The target, an FtsJ-type ribosomal RNA methyltransferase domain from Actinomycetota: MQLVTADLSFISITRVLPALIRACEQGGHLVLLVKPQFEAGKAEVSKGHGVITDPAIHDRVRQEVHSALIATGCDVLGWIDSPITGGDGNREFLVHATTDRPGFPA

The starting binder, a 65-residue miniprotein: GPSEEFLLSALKQMAENFDKKASPEEIVADFKKKFPDIKSVAPEEIPADPKDPDKKPLVYIIRIN

Predicted structure:
Amino acid sequence: MQLVTADLSFISITRVLPALIRACEQGGHLVLLVKPQFEAGKAEVSKGHGVITDPAIHDRVRQEVHSALIATGCDVLGWIDSPITGGDGNREFLVHATTDRPGFPA
Amino acid sequence: GPSEEFLLSALKQMAENFDKKASPEEIVADFKKKFPDIKSVAPEEIPADPKDPDKKPLVYIIRIN
């Protein structure tokens, strides 16, 4: 079984997904640390000086990453709050997905 | 599939390796010490954004039995 993990800074995880999925063979697992401060809009991030505290923004970020995973052919198995703390105190999230090529998962 | 505890522990080891600026060889050694049952771990810089080729995030490719 293959597992690809990523902890990225200063780039949206959704921009990296095609490369992560290419690195992860069919039936493999992806575990990605989702950082709202790198997914949210620049104005939203600037208002909090790099810290996102609004739960509505957290929910939107998770939904956007979830949709991107589905669109690239992954099956999303679950989400958890990350026990890994960002250096600025941001709440971060872990998503677990599998790749299924060919026959993209529903 | 991999347990939640294993996934969290692997991500914590990855964060520690980033903080100490571990070499690829140190990353492999640290993972094998902490997770003796993994087949391999390969740190790999991937070109992730064609509009910004200088952005090559480091990812870990882990093979598990």

We begin with the site. The binder's second strand paired with the target strand through M1, L3 and T5. Its first helix lay across target V31, I80, L94 and H96, while its first strand met the target helix carrying A19 and L20. Every structure here came from a model, and every binding effect was predicted rather than measured.

## Design 1: P57I + Y60F

The P57I + Y60F variant was expected to bind more strongly than the starting sequence. In the second strand, P57 had touched target L8, and isoleucine also reached V16 and L20, plausibly filling a hydrophobic patch. Position 60 kept its backbone hydrogen bond to target T5. Both substitutions entered the parent sequence.

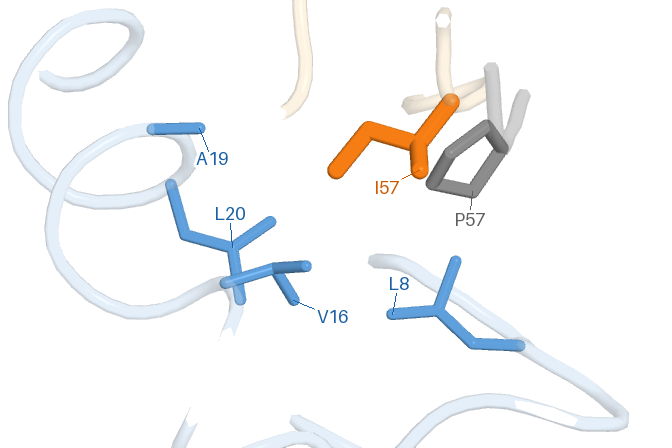
P57I beside target L8, V16, A19 and L20, with the old side chain gray, the new one orange and target residues blue. Only one of the repeated predictions is pictured each time, with dashes for its possible hydrogen bonds; the description keeps to bonds found in a majority of the models.

## Design 2: F60D

With F60D, predicted affinity slipped. The backbone bond to target T5 survived, so the contacts offered little explanation. Aspartate generally suits strands poorly, which may have mattered.

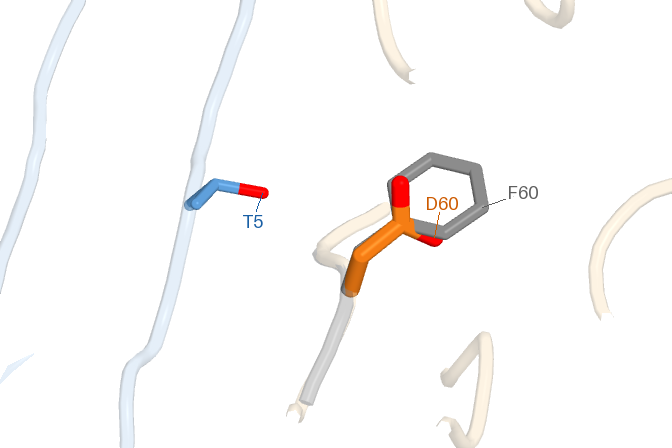
F60D beside target T5.

## Design 3: L7N + P50H

By the model's reckoning, L7N + P50H made a weaker binder than the parent sequence. In the first helix, L7 had rested against target V31, I80 and H96; the polar asparagine kept only H96. In a loop, H50 gave up proline's contact with target R22. Either loss could have contributed.

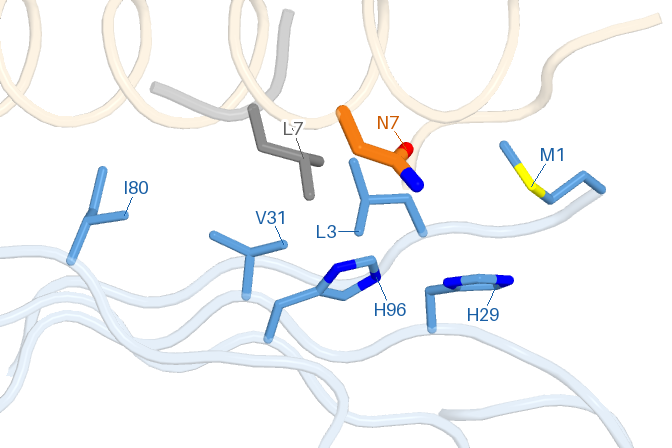
L7N near target V31, I80 and H96.

## Design 4: F6Y + A48G + I57V

Predicted affinity after F6Y + A48G + I57V was reduced. Positions 6 and 48 had been marginal to the interface. Valine at 57 kept target L8 but lost V16 and L20, suggesting that isoleucine's extra carbon helped span the patch.

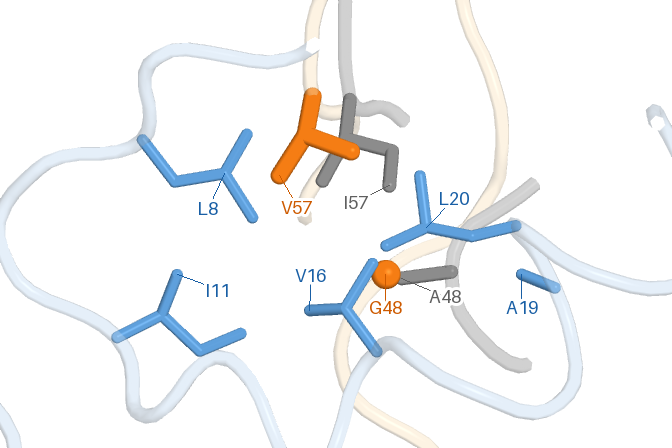
I57V and A48G near target L8, V16 and L20.

## Design 5: K12H + P47E + R63W

Next came K12H + P47E + R63W, and modelled binding dropped. H12 still met target I84, and position 47 stayed peripheral. Near the end of the second strand, tryptophan traded a salt bridge with target E25 for packing against M1, Q2 and E25. No single cause could be separated out.

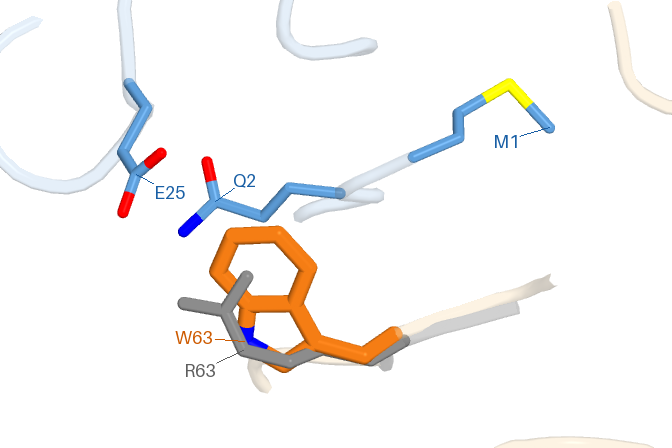
R63W beside target M1, Q2 and E25.

## Design 6: P47V + L58S

When introduced, P47V + L58S impaired predicted binding. V47 gained a backbone hydrogen bond to target R22, and position 58 still only grazed target L8. Binder I61 lost target V4, and serine may have supported the strand less well than leucine, but the cause remained unclear.

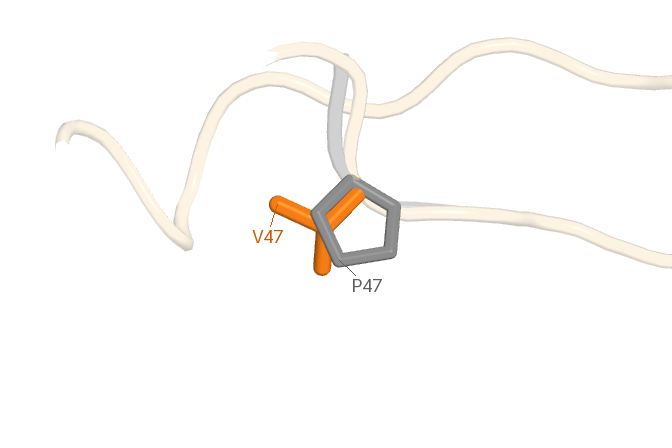
P47V, with no target residue close enough to be drawn.

## Design 7: A15M + V59K + R63Y

The A15M + V59K + R63Y variant was expected to bind far more weakly than the parent sequence. The model could not place it reliably, so its contacts were unknown. V59 had lain against target V4, and a charge in that nonpolar spot was one possible cause.

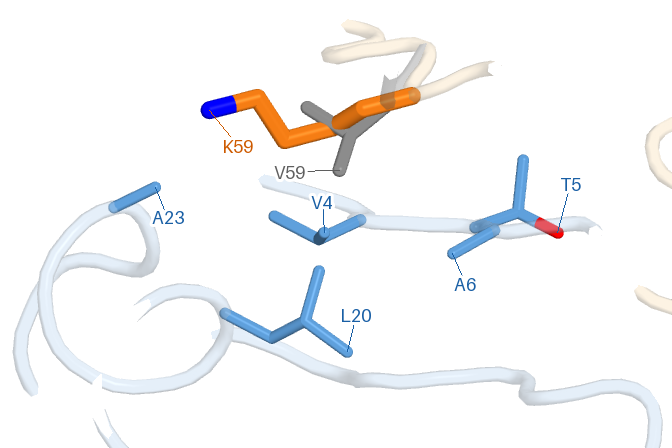
V59K near target V4, A6 and L20.

## Design 8: L8F + A10I + F18M

With L8F + A10I + F18M, predicted affinity climbed. Helix residue L8 had touched target I80 and S82; the larger phenylalanine met S82, I84 and L94, perhaps covering more hydrophobic surface. I10 brushed target T5, and M18 kept the contact with target D7. All three were carried forward.

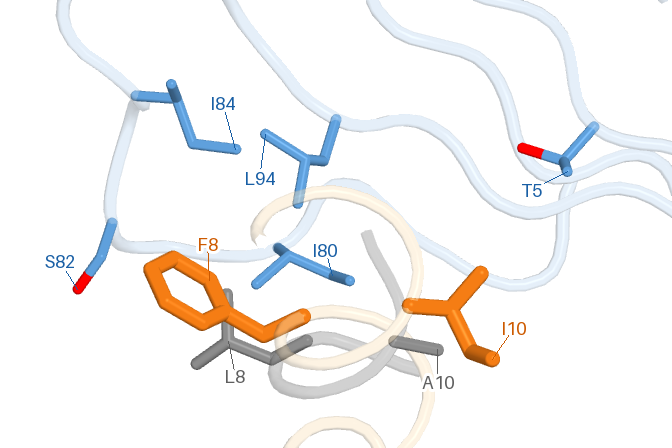
L8F and A10I near target T5, I80, I84 and L94.

## Design 9: L7M + F60Y + I61V

The model judged L7M + F60Y + I61V a weaker binder than the parent sequence. M7 exchanged target I80 for L3, Y60 kept its backbone bond, and the shorter V61 lost target V4. Binder F8 also left target S82, I84 and L94, so disturbed helix packing may have contributed.

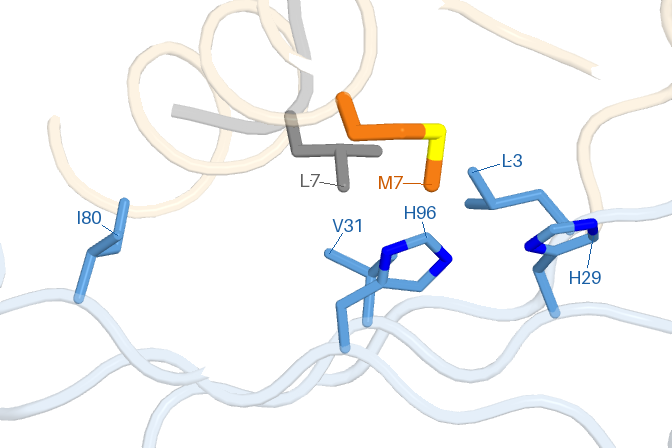
L7M near target L3, V31, I80 and H96.

## Design 10: K32R + I57N + V59S

After K32R + I57N + V59S, predicted affinity was greatly reduced, and no trustworthy bound arrangement emerged. K32, in the second helix, had made no lasting target contact. I57 and V59 had covered target L8, V16, L20 and V4, so making both polar probably undermined the strand's hydrophobic footing.

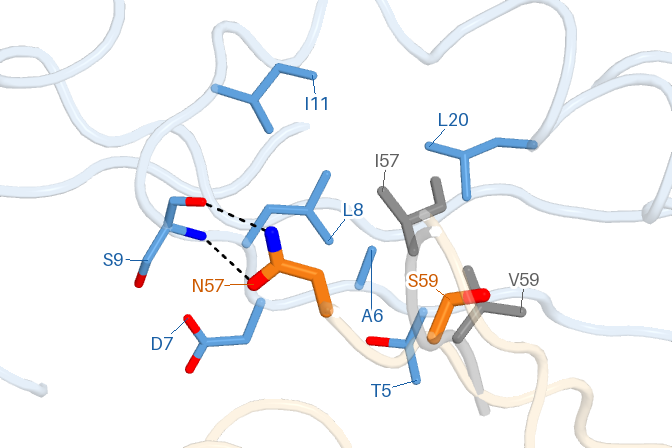
I57N and V59S near target A6, L8 and L20.

## Design 11: E4T + N17L + D19R

Then came E4T + N17L + D19R, and modelled binding rose. Early in the helix, E4 had sat near the like-charged target D81; threonine removed that likely repulsion and hydrogen-bonded to target H96. D19 had only skimmed target G87, whereas the longer arginine bonded to the T85 backbone and lay against G86. L17 made no steady contact, while binder F8 gained target V31 and W79. All three substitutions joined the parent sequence.

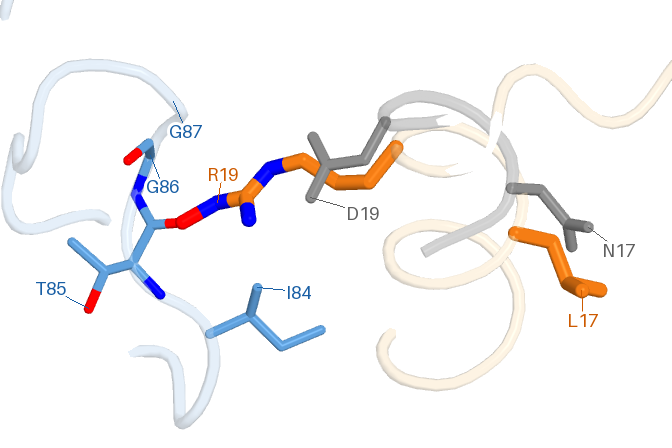
D19R and N17L near target I84, T85, G86 and G87.

## Design 12: F8K

On its own, F8K impaired predicted binding. Phenylalanine had nestled among target V31, W79, I80, L94, V95 and H96, whereas lysine touched just I80 and P83. Binder T4 also lost its bond to target H96. This largely hydrophobic pocket apparently suited a ring better than a flexible, charged chain.

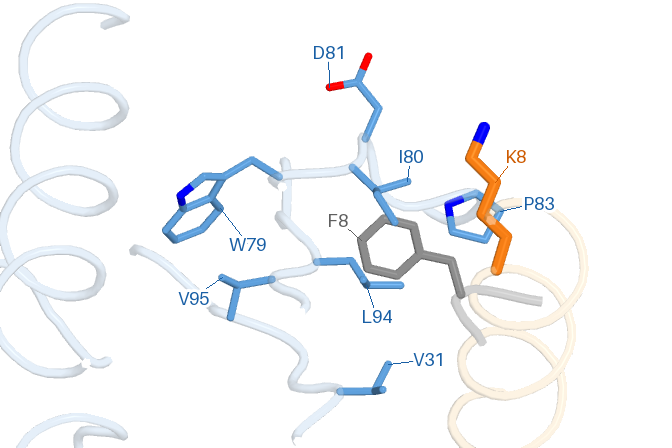
F8K near target V31, W79, I80 and L94.

## Design 13: L7Y + M14A + L58F

The L7Y + M14A + L58F variant was expected to bind far more weakly than the parent sequence. Y7 added target L3 and a hydrogen bond to H29, and position 58 stayed marginal. However, alanine abandoned the contacts that helix residue M14 had made with target T5, A6 and D7, a plausible cost.

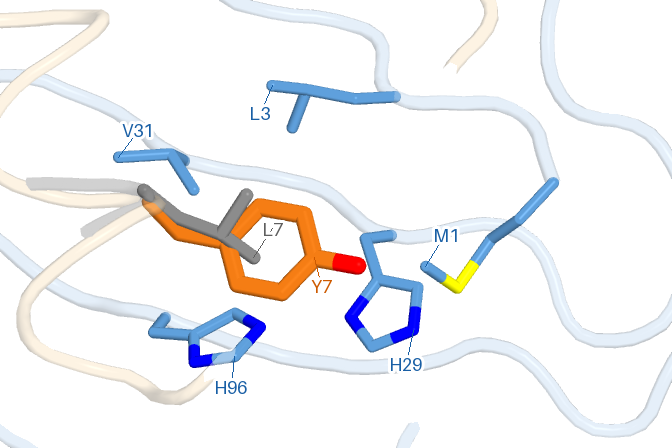
L7Y near target L3, H29, V31 and H96.

## Design 14: R63M

With R63M, predicted affinity was roughly preserved. Methionine gave up the salt bridge to target E25 and leaned against Q2, so that bridge seemed replaceable. The parent sequence kept its arginine.

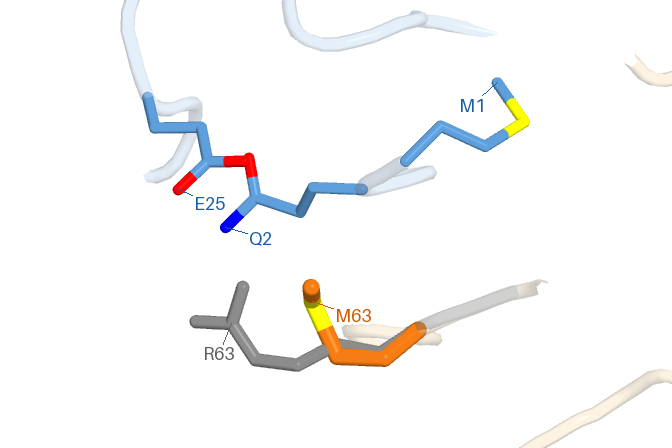
R63M beside target M1, Q2 and E25.

## Design 15: L7Y + M14T + I61G

By the model's reckoning, L7Y + M14T + I61G made a much weaker binder than the parent sequence. Y7 again bonded to target H29, but T14 only grazed target T5, and G61 lost target Q2. Binder I64 also lost its backbone bond to target M1, suggesting that flexible glycine loosened the strand pairing.

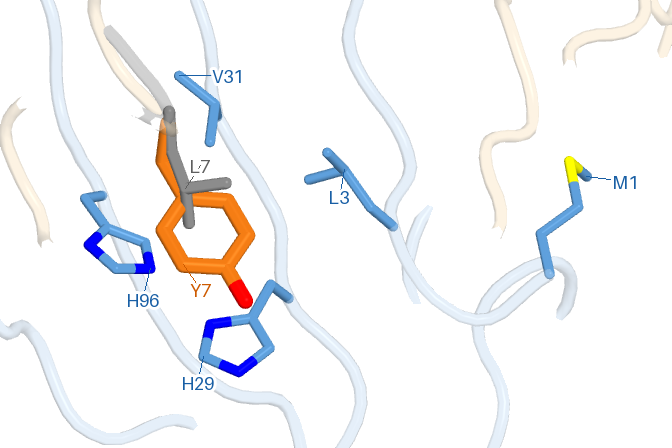
L7Y near target M1, L3, H29 and H96.

## Design 16: L11A

Predicted affinity after L11A improved. This helix leucine had contacted target V31, L32, L33 and L94; alanine kept only V31, while binder I64 gained target L3. The contacts alone did not explain the gain, though a smaller side chain may have let the helix seat more comfortably. L11A was carried forward.

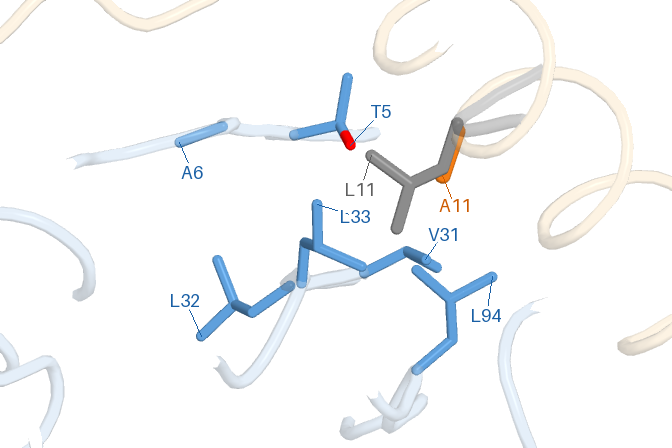
L11A near target V31, L32, L33 and L94.

## Design 17: F8L + K12R + F60Y

With F8L + K12R + F60Y, modelled binding dropped sharply. R12 still met target P83 and I84, and Y60 kept its backbone bond. Leucine retained only target I80 and L94 from the phenylalanine pocket, and binder M14 lost target A6 and D7. An underfilled pocket seemed the likeliest explanation.

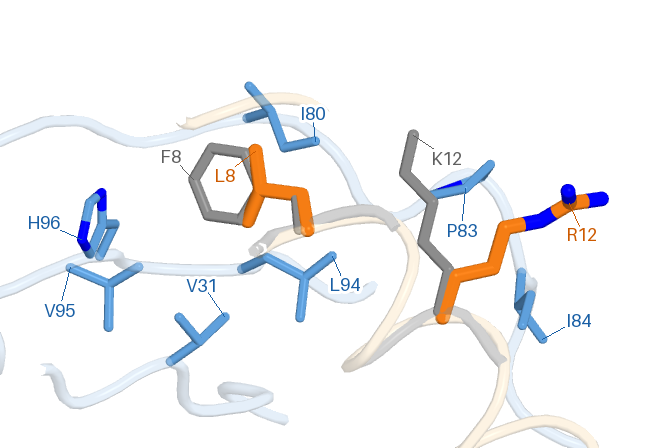
F8L and K12R near target V31, I80, I84 and L94.

## What the target favored

Design 16 was the best overall. It carried E4T + L8F + A10I + L11A + N17L + F18M + D19R + P57I + Y60F and was predicted to bind far better than the start, with a confidently modelled interface.

Its sequence: GPSTEFLFSIAKQMAELMRKKASPEEIVADFKKKFPDIKSVAPEEIPADPKDPDKKILVFIIRIN

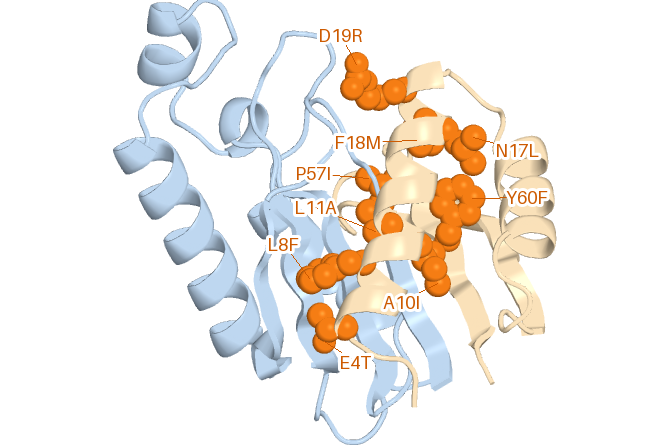
The final complex, with the target pale blue, the binder pale orange and side chains that differ from the start as orange spheres.

So what should we take away? Along the binder's second strand, the predictions favored backbone pairing from positions 60, 62 and 64 to target T5, L3 and M1. They favored hydrophobic side chains alongside: isoleucine at 57 against target L8, V16 and L20, valine at 59, phenylalanine at 60 and isoleucine at 61. Position 63 accepted arginine or methionine.

Along the helix, they favored phenylalanine at 8 in the pocket around target W79 and L94, small alanine at 11, leucine at 7 and long methionine at 14. Threonine at 4 and arginine at 19 supplied hydrogen bonds at either end.

The predictions argued against lysine at 8 and aspartate at 60. Less certainly, because these changes came in combinations, they disfavored polar residues at 57 and 59, glycine at 61 and short side chains at 14. Added contacts were no guarantee of better predicted binding.